# Mutational analysis of a minibinder against a viral DnaA C-terminal domain-containing protein

The starting design is an 81-residue helical minibinder that rests mainly through its second and third helices on its target, the chromosomal replication initiator DnaA C-terminal domain-containing protein of a prokaryotic dsDNA virus. All structures and binding effects described here are computed, not measured.

Target sequence: MIQKEINKIKFIAEQYLDIPLGSIDGEKRTRDISLARMVVGAFIICDLDISIGKACKLLNRDRTSFYFYQKKYKEYMSDCKIYPEYIELYNFIHDTYMNDQKSLLKDANTKNWLYKLETVKNHQKIIDRKMKQIEKEAKMLGI

Starting binder sequence: SREAHRNLSMKETVVLFFSIWSRFSLATGGAADNEVQRIYVAFKERYKATGDRAAAFDEMVRVLDRLAARYGLEEILNRIL

Predicted complex (target, then binder):
């Protein structure tokens, strides 16, 4: 399941930069591809808090790459003037991914709430039928 | 609405598509992921070839509708679009 989330995060970065799908996994080191790798690598270990050991397997990159991504994350996030495009891409990935996670959670909570509401409505219908029958019996008895 | 989505920027289109992909992935256990991704790639290729994002988007929506019908996801797709 985590690999699917990583694949989606790579997609966001590649489409933001308008580079071919799969560029992050390839061998090319153009400016935009290198930027995408740094940001995705940093997001995975710094924001998603995935261990470097696990991240190495998920992105098929060595540990040295992730130490570099971590170092650059600290450098570029400390001062928005150093590499503004890094921060812009990082924020786009963060906002896109996190807003979707919030929306999914909201959808699940809404479904659970609707289930609870329907359950209560059904119980009320049962109570109402029972009350109607009791009132009918009282009339038959003259009390 | 579908009509309002025809005029989105490319960055906004990525966000919309990610929302669709995420929900289709959850509902199908990932079974449709490759097809969903290919649908987006085809959209980008059509847009690149014609320069007409709205037309490419309309075709993407038609293909997404067919995919949704195969997996029973029409309600999910219509809620997003």
């Amino acid at each position: 399941m985590i690999q699917k989330e990583i694949n989606k995060i790579k997609f966001i970065a590649e489409q933001y930069l308008d580079i071919p799908l799969g560029s992050i996994d390839g061998e090319k080191r153009t400016r935009d591809i290198s930027l995408a790798r740094m940001v995705v690598g940093a997001f995975i270990i710094c924001d998603l808090d995935i261990s470097i050991g696990k991240a190495c397997k998920l992105l098929n990159r060595d540990r040295t790459s992730f130490y570099f991504y971590q170092k650059k994350y600290k450098e570029y996030m400390s001062d928005c003037k150093i590499y503004p495009e890094y921060i812009e891409l990082y924020n786009f990935i963060h906002d896109t991914y996190m807003n979707d996670q919030k929306s999914l959670l909201k959808d699940a909570n809404t479904k659970n709430w609707l289930y609870k509401l329907e359950t209560v409505k059904n119980h009320q219908k049962i109570i109402d039928r029972k009350m109607k029958q009791i009132e009918k019996e009282a009339k038959m008895l003259g009390i | 609405s579908r009509e309002a989505h025809r005029n989105l920027s490319m960055k906004e289109t990525v966000v919309l598509f990610f929302s669709i992909w995420s929900r289709f992935s959850l509902a199908t256990g990932g079974a449709a992921d490759n097809e969903v991704q290919r649908i987006y790639v085809a959209f980008k290729e059509r847009y690149k070839a014609t320069g007409d994002r709205a037309a490419a988007f309309d075709e993407m929506v038609r293909v997404l509708d067919r995919l949704a019908a195969r997996y029973g996801l029409e309600e999910i797709l219509n809620r997003i679009l």

Binder helix 2 lays Val14, Val15, Phe17, Phe18 and Trp21 across a largely nonpolar target surface that includes Phe11, Ile12 and Phe92. At one edge, binder Ser22, Arg23 and Arg79 meet the target's acidic Asp100 and Asp107. At another, binder helix 3 reaches target Gln15, Asp18 and Leu21. Each design below is built on, and compared with, the best one so far, called the incumbent.

## 1. S19G, Y40F and K44R

Binder Ser19 only grazes target Asp100, Tyr40 lies against target Phe11 and Gln15, and Lys44 hydrogen-bonds to Gln15 and forms a salt bridge with target Asp18. The predicted outcome of S19G, Y40F and K44R for target engagement is an improvement, and this design becomes the incumbent.

Gly19 and Phe40 keep their predecessors' contacts. Arg44 adds a hydrogen bond to the Gln15 backbone and lies against Asp18, which also gains a salt bridge from binder Lys48. Arginine's broad guanidinium group may suit this polar edge, but the three mutations cannot be credited separately.

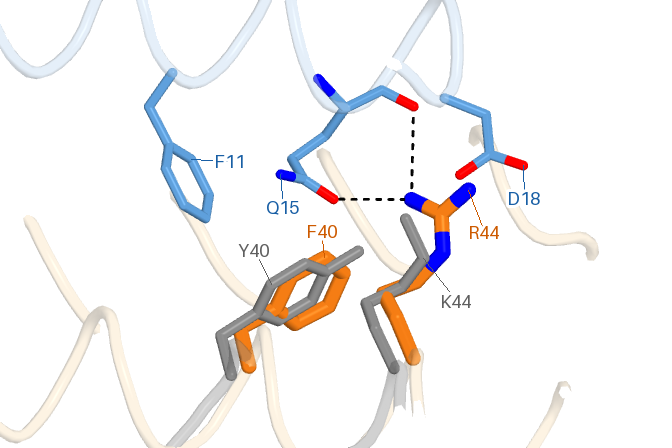
K44R and Y40F near target Phe11, Gln15 and Asp18, with old side chains in gray, new ones in orange and target residues in blue. Only one of the repeated predictions is pictured each time, with dashes for its possible hydrogen bonds; only those that persist from model to model count as bonds in the text.

## 2. V14A, V36A and R44K

Binder Val14 touches target Gln15 and Phe92, Val36 has no lasting target contact, and Arg44 engages target Gln15 and Asp18. With V14A, V36A and R44K together, the binder is predicted to be looser than the incumbent.

Lys44 keeps the hydrogen bonds and salt bridge, whereas neither alanine holds a target contact. Lost packing at position 14 is a plausible cause, although it is not isolated here.

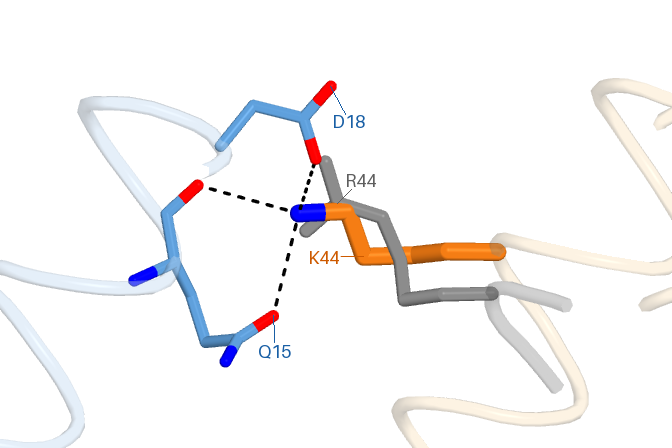
R44K beside target Gln15 and Asp18.

## 3. Q37M

Binder Gln37, in helix 3, rests against target Phe11. Q37M is expected to leave the strength of the complex about unchanged, so the incumbent stays.

Methionine touches both Phe11 and target Leu21, while binder Arg44 loses some packing against target Asp18. The added nonpolar contact seems to offer little net benefit.

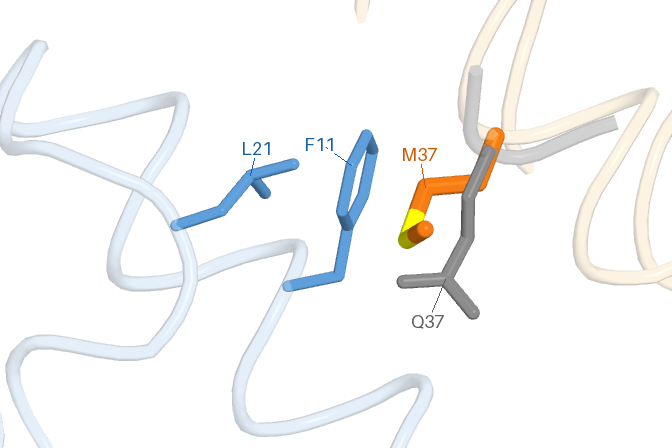
Q37M with target Phe11 and Leu21.

## 4. G29P

Binder Gly29, in the loop after helix 2, makes a backbone hydrogen bond to target Lys4. Predicted engagement of the target by the G29P variant persists at about the same level, and the mutation is not kept.

Proline only brushes Lys4, and the hydrogen bond disappears, suggesting that this peripheral bond contributes little.

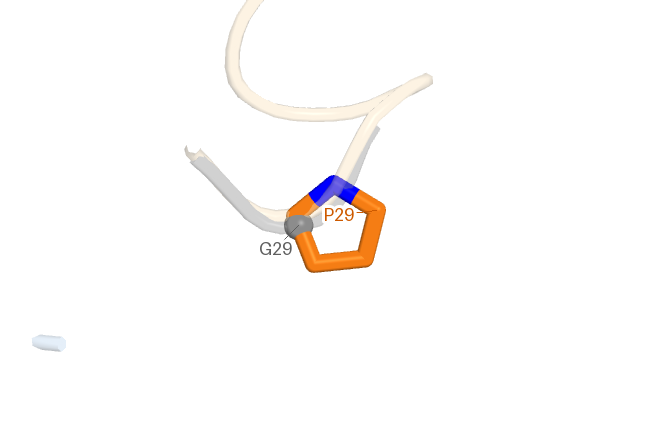
G29P, with no target residue near enough to be drawn.

## 5. V14T

Binder Val14 sits against target Gln15 and Phe92. The V14T variant is predicted to be a worse binder than the incumbent.

Threonine retains Phe92 but loses Gln15. It resembles valine in shape, with a hydroxyl in place of one methyl, so the loss probably reflects a polar group in a site that prefers hydrocarbon. This agrees with the suspicion about V14A in design 2.

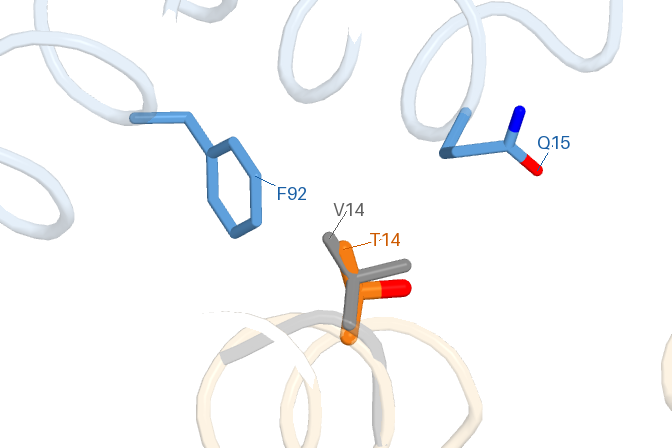
V14T next to target Gln15 and Phe92.

## 6. G30D

Binder Gly30, another loop residue, has only marginal contact with target Lys4. The computed outcome of G30D is essentially no change in engagement, and the incumbent stands.

Asp30 forms a salt bridge with Lys4, as does binder Asp33, and binder Ser25 adds a hydrogen bond to the same lysine. Exposed polar pairs often barely repay the cost of displacing water, which may be the case here.

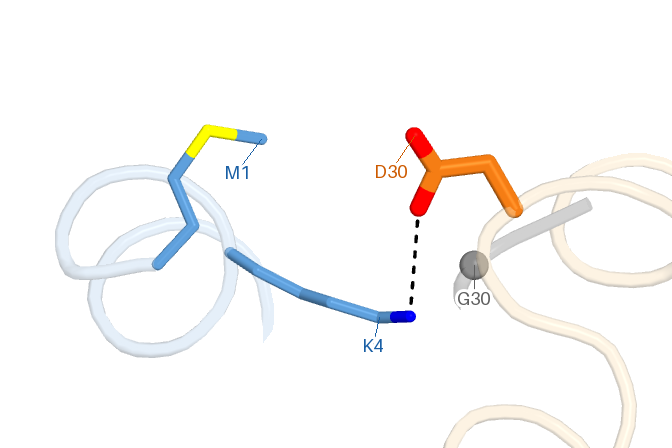
G30D near target Met1 and Lys4.

## 7. R79K

Binder Arg79, in helix 5, pairs with target Asp107 in the starting design but has no persistent target contact in the incumbent. With R79K, the binder is predicted to be about as tight as the incumbent, which remains in place.

Lys79 restores the salt bridge to Asp107. That aspartate already pairs with binder Arg23, so a second partner may add little.

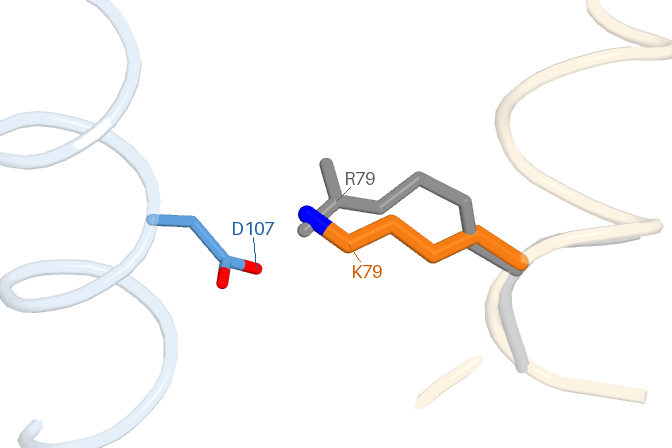
R79K and target Asp107.

## 8. D33Q

Binder Asp33, in helix 3, makes only glancing contact with target Lys4. D33Q is expected to neither strengthen nor weaken the complex appreciably, and it is not carried forward.

Gln33 has no stable partner on the target. Contacts along helix 2 shift, with binder Trp21 reaching target Asn7 and binder Ser22 losing its bond to target Asp100. A negative charge near Lys4 appears dispensable.

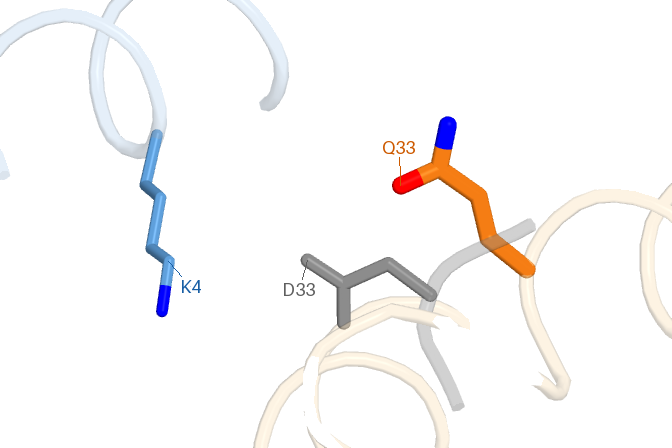
D33Q beside target Lys4.

## 9. R23E, Q37D and F40Y

Binder Arg23 forms salt bridges with target Asp100 and Asp107, hydrogen-bonds to Ser103 and lies against Leu104. Binder Gln37 touches target Phe11, and Phe40 touches Phe11 and Gln15. Predicted engagement by the R23E, Q37D and F40Y variant wanes sharply.

The binder can no longer be placed reliably, so no new contacts can be assigned. Glu23 would face two aspartates and Asp37 would bring a charge beside nonpolar residues. Either could be harmful, and the combination does not distinguish them.

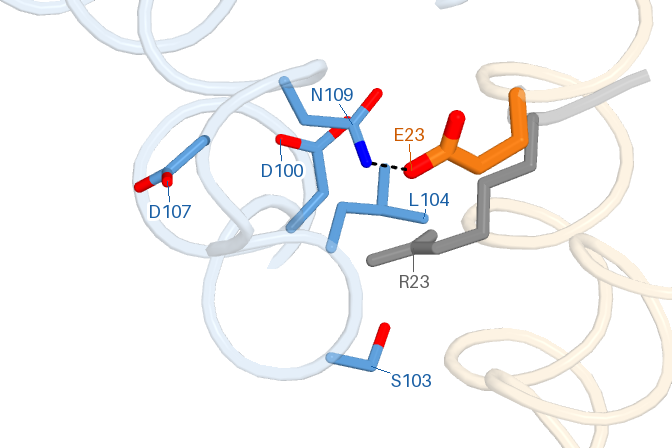
R23E with target Asp100, Ser103, Leu104, Asp107 and Asn109.

## 10. F40L

Binder Phe40 covers target Phe11 and Gln15. The F40L variant is predicted to be about as good a binder as the incumbent, and phenylalanine is retained.

Leucine keeps both contacts, although binder Phe17 loses touch with Phe11. Nonpolar bulk seems sufficient at position 40, with no need for a ring.

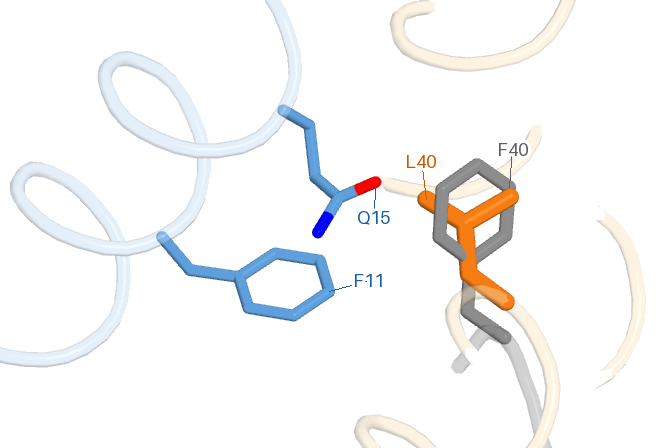
F40L against target Phe11 and Gln15.

## 11. S22H

Binder Ser22 hydrogen-bonds to target Asp100. The predicted outcome of S22H for engagement is no real change, leaving the incumbent in place.

Histidine keeps that bond and both touches and hydrogen-bonds to target Lys8. Among other shifts, binder Leu26 reaches target Leu104, while binder Arg23 loses its salt bridge to target Asp107. Gains and losses may roughly cancel.

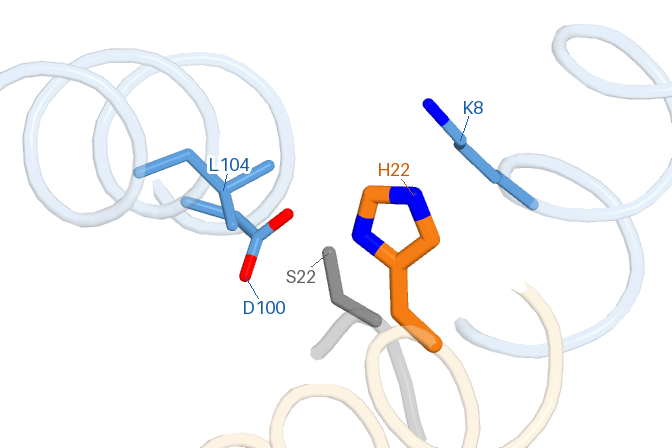
S22H among target Lys8, Asp100 and Leu104.

## 12. R23M

Binder Arg23 engages target Asp100, Ser103, Leu104 and Asp107. With R23M alone, the binder is predicted to be far looser than the incumbent.

Methionine holds none of these contacts, and a new one between binder Ile76 and target Leu114 does not compensate. Methionine is long but uncharged, so arginine's charge and hydrogen-bond donors are probably what this acidic patch requires. Losing Arg23 could therefore be enough to explain design 9.

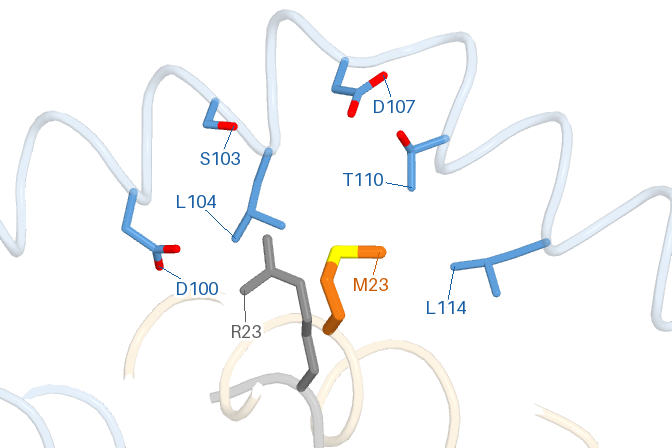
R23M with target Asp100, Ser103, Leu104, Asp107, Thr110 and Leu114.

## 13. V15A

Binder Val15 leans on target Phe92. V15A is expected to leave the complex about as stable as before, and it is not adopted.

Alanine still reaches Phe92, and binder Val14 gains contact with target Ile12. A small side chain appears adequate at position 15.

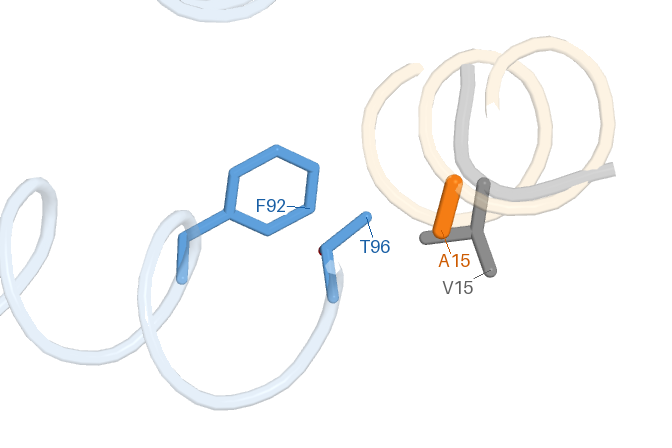
V15A near target Phe92 and Thr96.

## 14. V14F

Binder Val14 contacts target Gln15 and Phe92. Predicted engagement by the V14F variant intensifies, making it the incumbent.

Phenylalanine keeps both contacts and extends to target Phe11 and Ile12, although binder Phe18 loses target Tyr97. The ring likely fills nonpolar space that valine leaves open. That reading also fits the poorer designs containing the smaller alanine or the polar threonine.

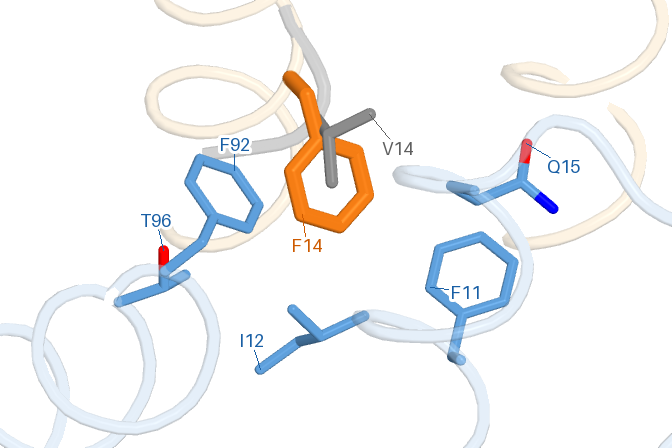
V14F amid target Phe11, Ile12, Gln15, Phe92 and Thr96.

## 15. Q37F, F40Y and R44K

In the incumbent, binder Gln37 touches target Phe11, Phe40 touches target Gln15, and Arg44 engages Gln15 and Asp18. The variant with Q37F, F40Y and R44K is predicted to be a worse binder.

Phe37 reaches target Phe11 and Leu21, Tyr40 stays on Gln15, and Lys44 keeps a hydrogen bond and salt bridge. Binder Lys48 loses its salt bridge to Asp18, and binder Ser25 replaces Gly29 as the partner of target Lys4. These shifts do not clearly explain the decline.

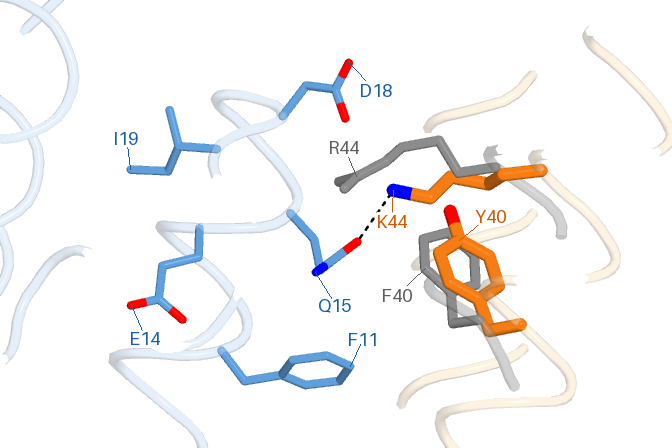
R44K and F40Y with target Phe11, Glu14, Gln15, Asp18 and Ile19.

## 16. F40Y, R44K and A54E

Binder Phe40 lies on target Gln15, Arg44 engages target Gln15 and Asp18, and Ala54, in helix 4, has no regular target contact. The computed outcome of F40Y, R44K and A54E is about no change, so the incumbent stays.

Tyr40 touches target Phe11 and Gln15, Lys44 bonds to Gln15 and Asp18, and Glu54 finds no target partner. The starting residues at 40 and 44 thus seem acceptable here. This casts suspicion on Q37F in design 15, though that mutation is not tested alone.

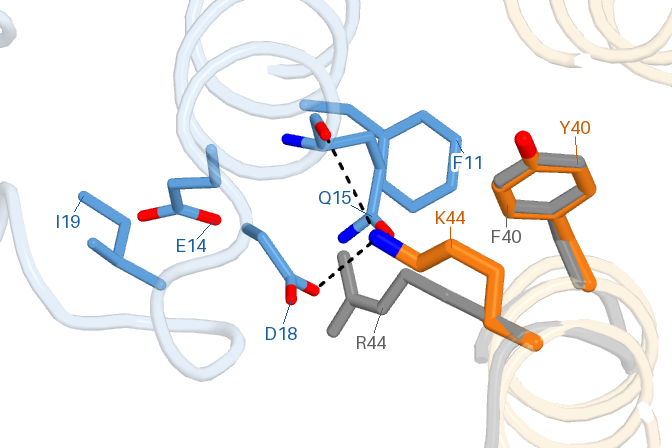
R44K and F40Y near target Phe11, Glu14, Gln15, Asp18 and Ile19.

## 17. W21Y

Binder Trp21 lies against target Lys8 and Phe11. With W21Y, the binder is predicted to be tighter than the incumbent and replaces it.

Tyrosine touches the same two residues, and binder Gln37 gains contact with target Leu21. The smaller ring may fit more comfortably, but the contacts alone do not establish why.

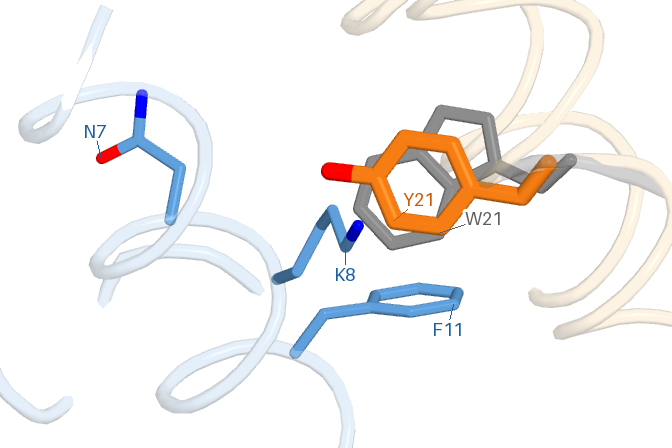
W21Y beside target Asn7, Lys8 and Phe11.

## 18. S22T, R23Y and Q37Y

Binder Ser22 hydrogen-bonds to target Lys8 and Asp100, Arg23 spans target Asp100, Ser103, Leu104 and Asp107, and Gln37 touches target Phe11 and Leu21. Together, S22T, R23Y and Q37Y are expected to weaken the complex greatly.

No dependable binding arrangement emerges. Given R23M, removal of the arginine is the likeliest cause, although the other two mutations may contribute.

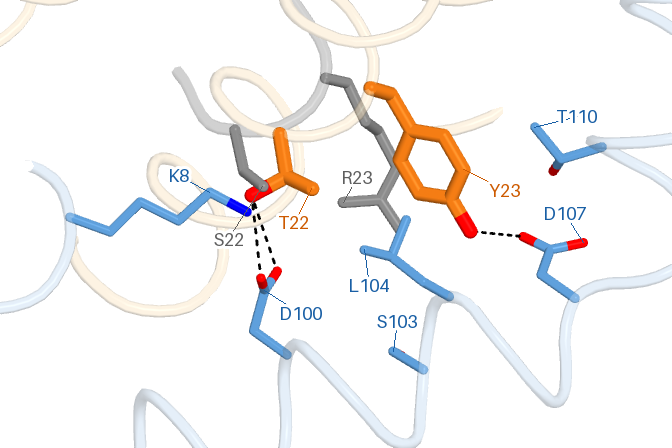
R23Y and S22T with target Lys8, Asp100, Ser103, Leu104, Asp107 and Thr110.

## The resulting design

Design 17 is the best overall, carrying V14F, S19G, W21Y, Y40F and K44R. Its interface is modelled with confidence, and it is predicted to bind far better than the starting design.

Final binder sequence: SREAHRNLSMKETFVLFFGIYSRFSLATGGAADNEVQRIFVAFRERYKATGDRAAAFDEMVRVLDRLAARYGLEEILNRIL

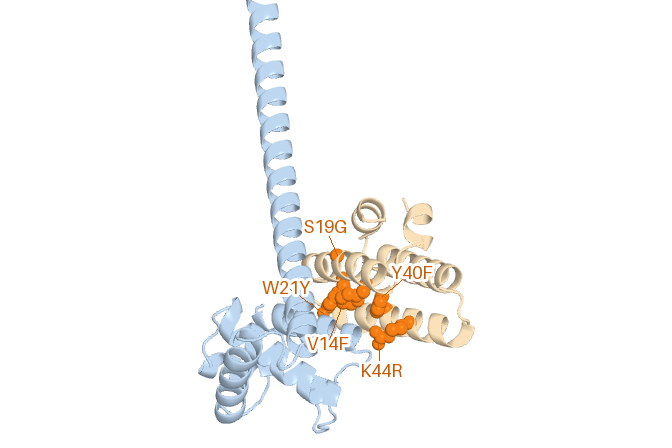
The final complex, with the target in pale blue, the binder in pale orange and side chains that differ from the start as orange spheres.

## What the target wants from a binder

The predictions favor a nonpolar face on helix 2 flanked by positive charges. At binder position 14 they favor phenylalanine, which reaches target Phe11, Ile12, Gln15 and Phe92, and at 21 they favor tyrosine over tryptophan. Binder Phe17 and Phe18 complete this face, though neither is varied. Position 23 calls for arginine facing target Asp100 and Asp107, since every design lacking it is predicted to be far worse.

Helix 3 appears more tolerant. Position 40 accepts phenylalanine, leucine or tyrosine, and position 44 accepts arginine or lysine opposite target Gln15 and Asp18. Extra salt bridges to target Lys4 or Asp107 bring no predicted gain.

The predictions argue against replacing binder Arg23 and against a small or polar residue at 14. Aromatic or acidic residues at 37 also warrant caution, although that evidence comes only from combined mutations.